Antibody Fv variants against a DUF2508 family protein from Roseburia

Target sequence: MFRFFQPEKTNDAHYTVLMNDLHQTAQDLQDAYRNLENVIDPDMIDCCIYELYSVQMRYKFLLASIKKIEDSYTKNPLEVSKS

Starting Fv, with VH and VL each numbered sequentially: VH: EVQLVQSGAEVKKPGESLKISCKGSGYTFSLRSIGWVRQMPGKGLEWMGDIDPIISLTTYSEKFKVQVTISADKSISTAYLQWSSLKASDTAMYYCARLLDDYGGYPHEVFDYWGQGTLVTVSS VL: DIVMTQTPLSLSVTPGQPASISCRSSQSLLHSDGNTYLHWYLQKPGQSPQLLIYKVSNRFSGVPDRFSGSGSGTDFTLKISRVEAEDVGVYYCSQTAGDPLTFGQGTKVEIK

Computed backbone of the complex, before any changes:
């Protein structure tokens, strides 16, 4: 799901969406590794590699985005404590 | 506020197993990788490997890949370094450290906060 | 492996005077993403290492502005504009441009 163009929401709501997406993407990443490990057909090997790369990039993007939000909480502890 | 607290010093004999720990606090533990660095007595620093706690993905230095196991239990915010059979040459100080997050790319092993170290002494 | 060579290996400095530590890598530390992955750590006596400078010139949070980093390619310098007693310890450069990451051999800084 692509959420980067949605209107700005509160950091707590945005954080929750990103965390859910991260956990789903982490599962997808584990599934992609398993698929590549089990594949035999040479043409399907390439498909599995491209899928793995795509999911890896999404995982890294989501992780970086969440870390940015968490760093803003650290810089503004009062805002974090309100949640 | 960010702290990495390591388990206490260990005195072991060759052939014994050992698992040392590193507990992170003051941040969301699972969102940051933890690395392990060895410092042999009177020597410099050597990177051993790191772990992403969310997916349990480890990256090992080739030198240490078959000698140690790196793991994490994100439910208790703890990373581990483990030997199945210690050697006298494993005598060293072992540090855990958290990867710095710069938002600009793939993880690179730059360590912003370090644990206090765990001294492991292996002698016959 | 990328070899990191520090000079000098030991440095005695009068308090208040500047100090300069050189770090040279066996290969360029410029990554394809345009960043240069050269970092500096200080290990004070009896303590764990602490990050000073990352990616050549970026001071980590809480590091005094008397510390500065510069350089490019394979040649890098850490400067301390006025050495204080709390600055004693061993300084390490580190690279994370290649696999595995490696450290320099360290430069011991003492007050004379």
């Amino acid at each position: 799901m692509f959420r980067f163009f949605q209107p700005e929401k509160t950091n707590d709501a945005h954080y929750t969406v990103l965390m859910n997406d991260l956990h789903q993407t982490a599962q997808d990443l584990q599934d992609a590794y398993r698929n590549l490990e089990n594949v035999i057909d040479p043409d399907m090997i390439d498909c599995c590699i491209y899928e793995l790369y795509s999911v890896q990039m999404r995982y890294k993007f989501l992780l970086a985005s969440i870390k940015k939000i968490e760093d803003s909480y650290t810089k503004n502890p009062l805002e974090v404590s309100k949640s | 506020e960010v702290q990495l607290v390591q388990s206490g010093a260990e005195v072991k004999k060759p052939g014994e197993s050992l698992k040392i720990s590193c507990k992170g606090s003051g941040y969301t533990f699972s969102l940051r990788s933890i690395g392990w660095v060895r410092q042999m007595p009177g020597k410099g620093l050597e990177w051993m490997g790191d772990i992403d706690p969310i997916i349990s993905l480890t990256t090992y230095s080739e030198k240490f890949k078959v000698q140690v196991t790196i793991s994490a239990d994100k439910s208790i915010s703890t990373a581990y370094l483990q030997w199945s059979s210690l050697k006298a040459s494993d005598t060293a100080m072992y540090y855990c450290a958290r990867l710095l997050d710069d938002y600009g790319g793939y993880p690179h092993e730059v360590f912003d906060y370090w644990g206090q170290g765990t001294l492991v002494t292996v002698s016959s | 492996d990328i070899v990191m060579t520090q000079t000098p290996l030991s440095l005695s400095v009068t308090p208040g005077q500047p100090a300069s530590i050189s770090c040279r890598s066996s290969q360029s530390l410029l990554h394809s993403d345009g960043n240069t992955y050269l970092h500096w750590y200080l290990q004070k006596p009896g303590q764990s290492p602490q990050l000073l400078i990352y990616k050549v010139s970026n001071r980590f949070s809480g590091v005094p502005d008397r510390f500065s980093g510069s350089g490019s390619g394979t040649d890098f310098t850490l400067k301390i504009s006025r050495v204080e007693a709390e600055d004693v310890g061993v300084y390490y450069c580190s690279q994370t441009a290649g696999d595995p990451l490696t450290f320099g051999q360290g430069t011991k800084v003492e007050i004379k």

All structures and binding outcomes described here were predicted by computation rather than measured.

1. Our model estimated that two VH replacements, L to Q at position 31 and Y to D at position 103, diminished binding. In the parent sequence, VH L31 in CDR-H1 lay against target M19, L63, I66 and E70. VH Y103 in CDR-H3 contacted target K67, K68 and D71 and hydrogen-bonded to the K67 backbone. The mutant could not be placed reliably. A polar amide may have suited the largely nonpolar patch poorly, or target D71 may have repelled the aspartate.

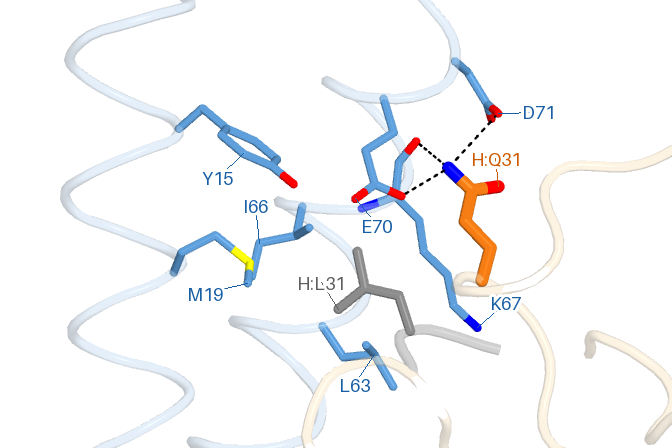
VH L to Q at position 31, with the old side chain gray, the new one orange, and target residues including M19, L63, I66 and E70 blue. Throughout, dashed lines are the polar contacts of just the one model drawn; the text follows the consensus of the predictions, so the two can differ.

2. For I to V at position 54, L to Y at position 57 and D to E at position 101, all in VH, predicted affinity was flagged as down. In CDR-H2, VH I54 had rested on target L22 and Y59, while VH L57 grazed target Y33. In CDR-H3, VH D101 had formed a salt bridge with target K67. With no dependable pose for the mutant, the loss could not be assigned to any one replacement.

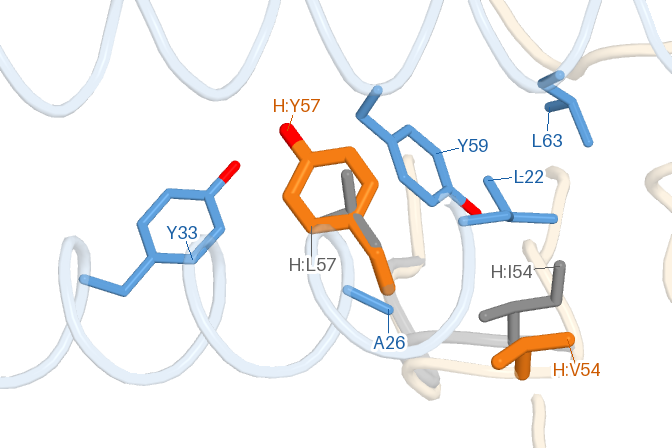
VH I to V at position 54 and L to Y at position 57, laid onto the parent pose near target L22, Y33 and Y59.

3. Introducing D to T at position 52 of VH decreased predicted affinity. The CDR-H2 aspartate had leaned on target Y59 and hydrogen-bonded to it. The mutant's placement was uncertain, but a neutral, branched threonine may have been unable to reproduce the carboxylate's bond.

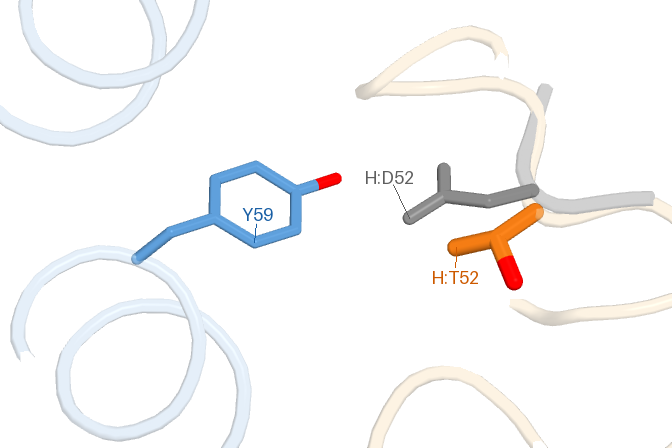
VH D to T at position 52, laid onto the parent pose beside target Y59.

4. Carrying E to D at position 109 of VH, the binder was about equal to the parent sequence in predicted binding. Neither acid made lasting contact with the target from this CDR-H3 position, so shortening the side chain probably mattered little. The replacement was not kept.

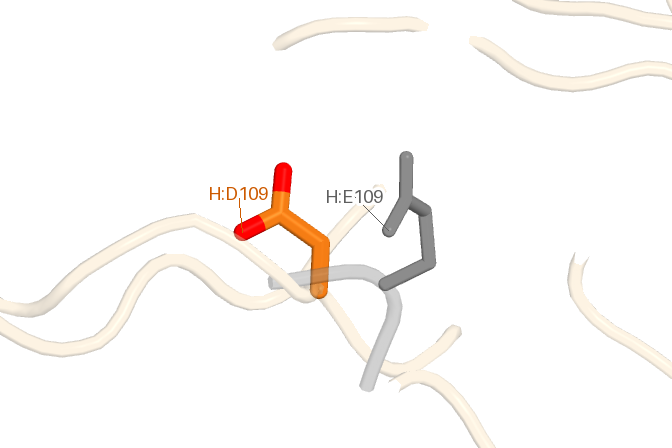
VH E to D at position 109, with no target residue close enough to draw.

5. The model estimated that L to W at position 31 of VH weakened binding. Leucine had fitted against target M19, L63, I66 and E70, whereas the tryptophan mutant had no trustworthy pose. Both residues are hydrophobic, which suggested that the bulk or shape of the indole ring was the difficulty.

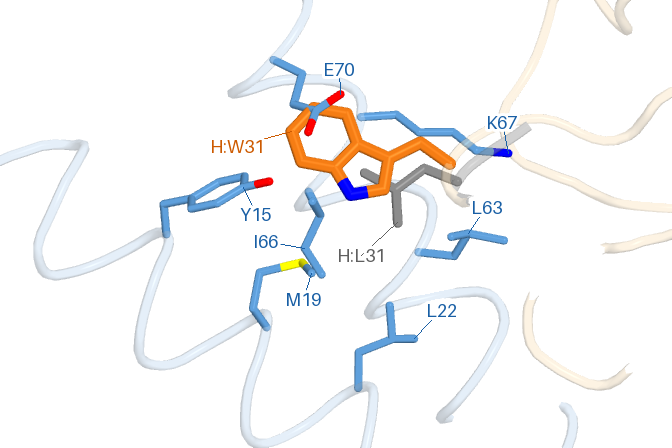
VH L to W at position 31, laid onto the parent pose among target M19, L63, I66 and E70.

6. With D to F at position 52 of VH, the affinity prediction came back lower. Phenylalanine has no side-chain group that could replace the aspartate's hydrogen bond to target Y59. Losing that bond was a plausible cause, although the mutant complex was too uncertain to confirm it.

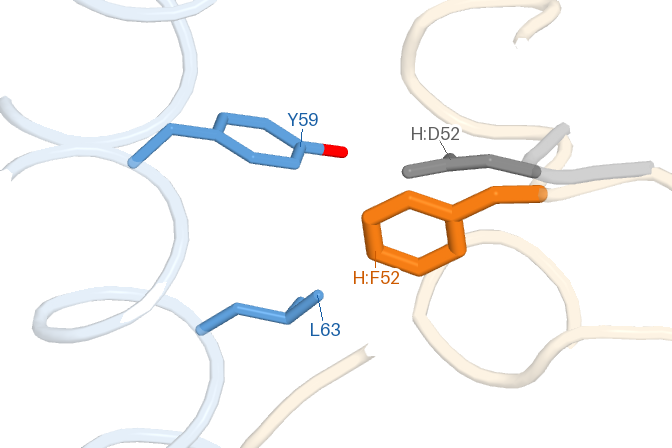
VH D to F at position 52, laid onto the parent pose near target Y59 and L63.

7. Introducing L to F at position 31 and S to A at position 33 of VH, along with A to S at position 97 of VL, reduced predicted affinity. Neither VH S33 in CDR-H1 nor VL A97 in CDR-L3 had steadily touched the target, and no reliable pose emerged for the mutant. An aromatic ring may again have fitted poorly near target L63 and I66, but its effect was not isolated. The starting design remained the parent sequence.

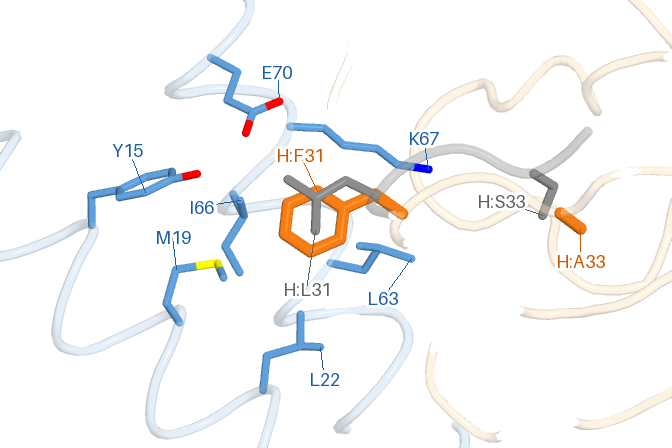
VH L to F at position 31 and S to A at position 33, with target M19, L63, I66 and E70.

8. Carrying L to I at position 31, R to Y at position 32 and Y to L at position 103, all in VH, the binder was greatly improved in predicted binding and became the parent sequence. VH I31 sat against target L63, I66 and K67, giving up leucine's contacts with target M19 and E70, and its backbone hydrogen-bonded to K67. VH R32 in CDR-H1 had made a salt bridge with target D71 but also held a positive charge close to target K67. Tyrosine lost the bridge and kept the K67 contact. VH L103 touched target A64 in place of K67, K68 and D71. Relief of charge repulsion was a reasonable explanation, but the gain belonged to the replacements as a group.

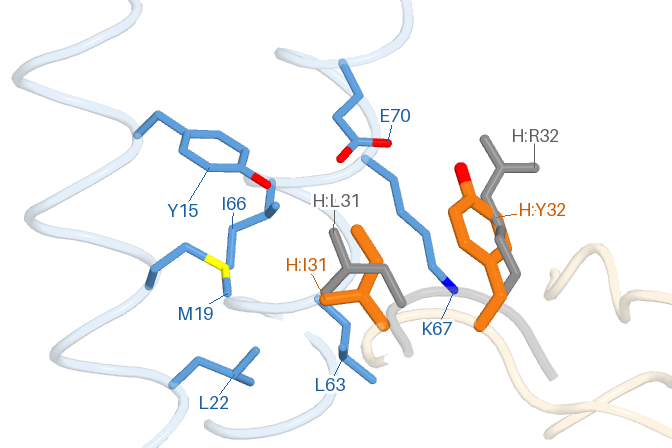
VH L to I at position 31 and R to Y at position 32, with target L63, I66, K67 and E70.

9. By the model's estimate, I to V at position 31 of VH diminished binding. Valine preserved the backbone hydrogen bond to target K67 and the contacts with target L63 and I66, while trading side-chain packing on K67 for target M19. Being a carbon smaller, it may have filled the hydrophobic patch less completely.

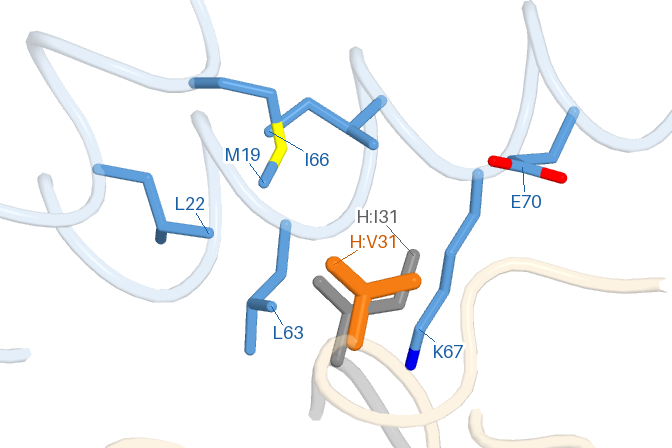
VH I to V at position 31, with target M19, L63, I66 and K67.

10. For T to A at position 28 of VH, computed affinity went down. This CDR-H1 threonine had hydrogen-bonded to target Y15 and E70, with its backbone also bonding to E70. Alanine only brushed those residues, so removing the hydroxyl probably loosened a useful polar anchor.

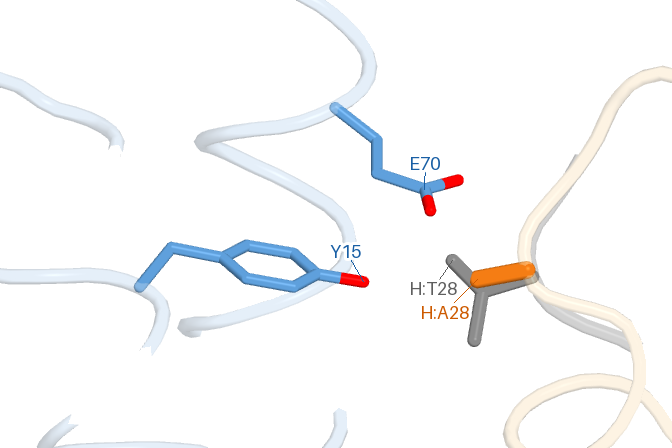
VH T to A at position 28, beside target Y15 and E70.

11. Introducing I to L at position 31 and I to L at position 54 of VH increased predicted affinity, and both replacements were carried forward. VH I54 had contacted only target L22, but leucine also reached target A26 and Y59. VH L31 retained target L63 and the backbone bond to target K67, while its packing on I66 and K67 dropped away. VH T28 also lost its bond to target Y15. Leucine branches farther from the backbone than isoleucine, and its broader contact at position 54 may have outweighed these losses, although that replacement was not tested alone.

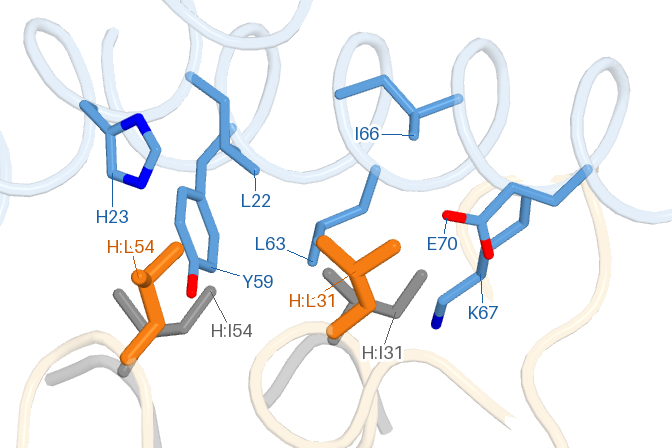
VH I to L at positions 31 and 54, with target L22, Y59, L63 and K67.

12. Carrying T to N at position 28, Y to Q at position 32 and L to I at position 57, all in VH, the binder was severely impaired in predicted binding. Yet VH N28 still hydrogen-bonded to target E70, and VH I57 still lay on target Y33. The clearest difference was that VH Q32 hydrogen-bonded to target K67, where tyrosine had packed against it. Losing the ring may have contributed, but the contacts did not fully explain so large a drop.

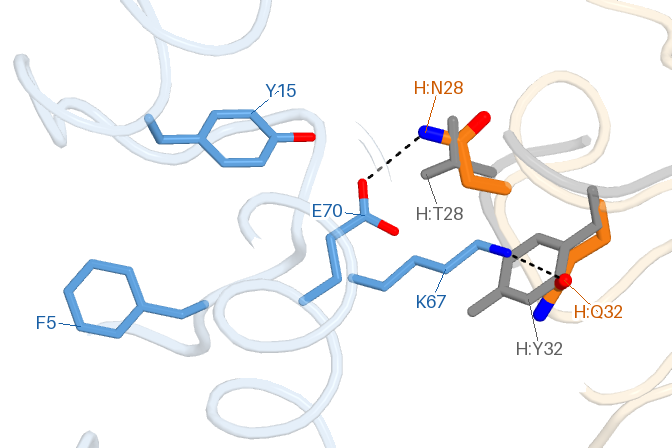
VH T to N at position 28 and Y to Q at position 32, with target Y15, K67 and E70.

13. Our model estimated that L to K at position 31 and D to Y at position 52 of VH sharply diminished binding. In the parent sequence, VH L31 touched target L63 and VH D52 bonded to target Y59. The mutant had no convincing bound arrangement. Lysine would have brought positive charge to a nonpolar patch near target K67, and tyrosine would have put a large ring in place of a compact acid, so either could have been responsible.

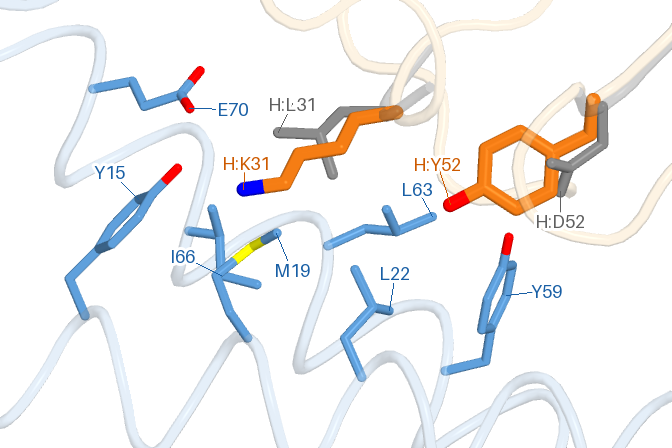
VH L to K at position 31 and D to Y at position 52, laid onto the parent pose near target Y59, L63 and I66.

14. For Y to G at position 32 of VH, predicted affinity was flagged as far lower. Glycine scarcely reached target K67, and the binder shifted on the target. This single replacement supported the idea that the tyrosine ring gave the lysine's long hydrocarbon stem a surface to rest on. Glycine may also have made the loop more flexible.

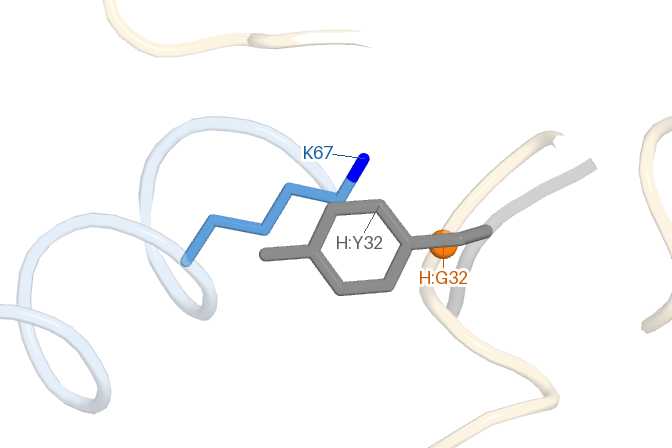
VH Y to G at position 32, beside target K67.

15. Introducing A to S at position 97 of VL left predicted affinity essentially unchanged. The modelled pose moved, but neither residue engaged the target consistently, so the added hydroxyl apparently had little to offer. The parent sequence was retained.

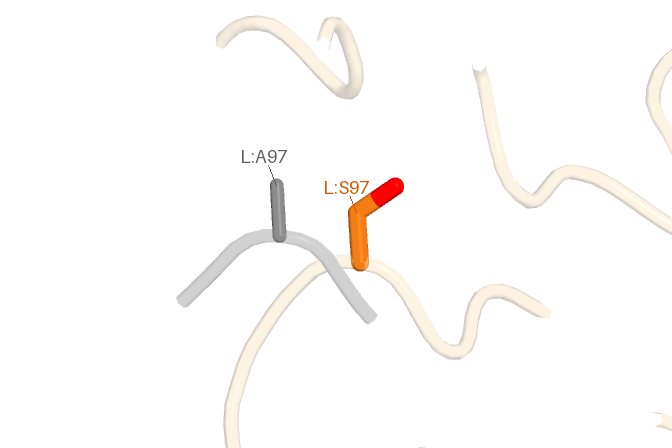
VL A to S at position 97, with no target residue near enough to draw.

16. Carrying Y to F at position 27 and P to T at position 107 of VH, the binder roughly matched the parent sequence in predicted binding. These positions, in CDR-H1 and CDR-H3 respectively, had no persistent target contact before or after, which probably explained their tolerance. Neither replacement was kept.

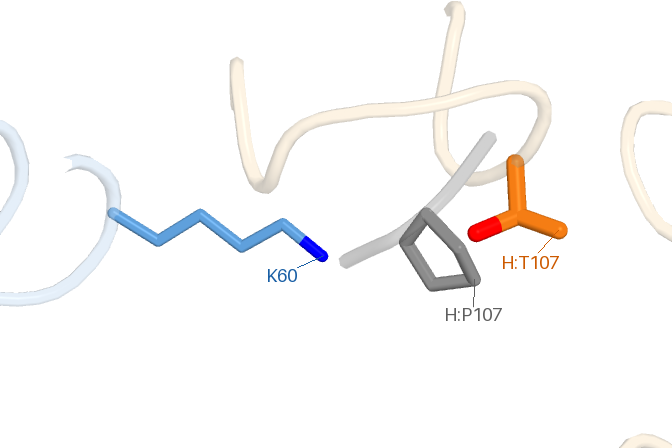
VH P to T at position 107, with target K60.

17. The model estimated that S to E at position 30 of VH boosted binding. The CDR-H1 serine had made no stable contact, whereas glutamate lay against target H23 and hydrogen-bonded to it. The longer side chain apparently spanned a gap that serine could not, offering a carboxylate to the histidine ring. This mutant became the parent sequence.

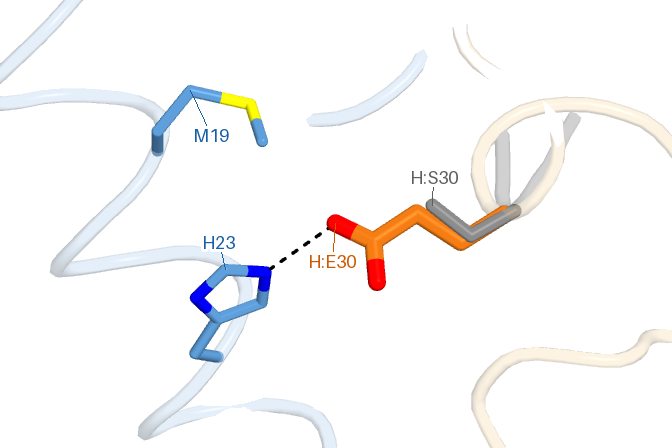
VH S to E at position 30, with target M19 and H23.

18. With T to L at position 28, Y to V at position 32 and D to S at position 101, all in VH, the affinity prediction fell steeply. The replacements removed the hydroxyl that had bonded to target E70, the ring that had lain against target K67, and the charge that had paired with that lysine. Each loss could have mattered, but they came together, and the mutant could not be positioned with confidence.

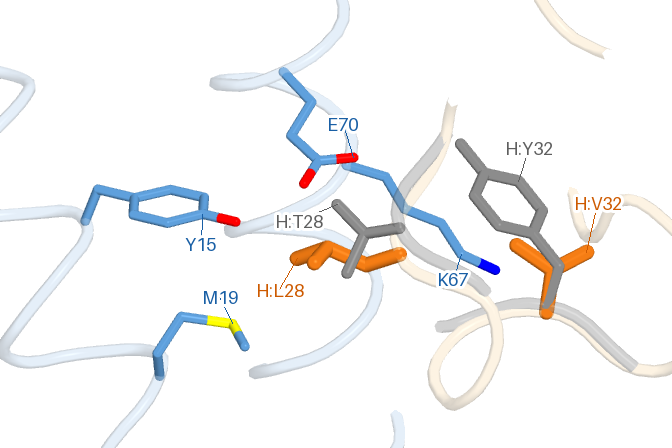
VH T to L at position 28 and Y to V at position 32, laid onto the parent pose near target Y15, K67 and E70.

The best design overall was mutant 17: VH: EVQLVQSGAEVKKPGESLKISCKGSGYTFELYSIGWVRQMPGKGLEWMGDIDPLISLTTYSEKFKVQVTISADKSISTAYLQWSSLKASDTAMYYCARLLDDLGGYPHEVFDYWGQGTLVTVSS VL: DIVMTQTPLSLSVTPGQPASISCRSSQSLLHSDGNTYLHWYLQKPGQSPQLLIYKVSNRFSGVPDRFSGSGSGTDFTLKISRVEAEDVGVYYCSQTAGDPLTFGQGTKVEIK

It differed from the start only in VH, by S to E at position 30, R to Y at position 32, I to L at position 54 and Y to L at position 103. VH position 31 had returned to leucine. Its predicted binding was far better than that of the start, and its interface was modelled with moderate confidence.

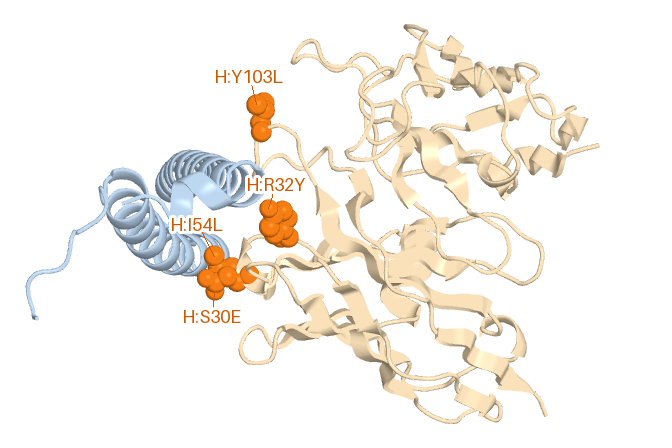
The whole final complex, with the target pale blue, the binder pale orange, and side chains that differ from the start as orange spheres.

The predictions favored a binder that met the target's helices through its VH loops. In CDR-H1, they preferred threonine at position 28 for a hydrogen bond to target E70, glutamate at position 30 to reach target H23, and a medium-sized aliphatic residue, leucine or isoleucine, at position 31 against target L63. Target K67 was a focal point, held by the backbone of VH L31, the ring of VH Y32 and the charge of VH D101.

In CDR-H2, the favored arrangement paired VH D52 with target Y59 and placed nonpolar side chains nearby. VH L54 covered target L22, H23, A26 and Y59, and VH L57 met target Y33. VH I55, which was never varied, contacted target A26, L29, Q30 and Y59 and bonded to Q30 through its backbone. The leucines at VH positions 54 and 103 were supported only as parts of combined replacements.

Among single replacements in VH, the predictions disfavored alanine at position 28, valine or tryptophan at 31, threonine or phenylalanine at 52, and especially glycine at 32. Combined mutants suggested, less directly, avoiding polar or charged residues at VH position 31 and a positive charge beside target K67. Replacements confined to positions without steady target contact made little predicted difference.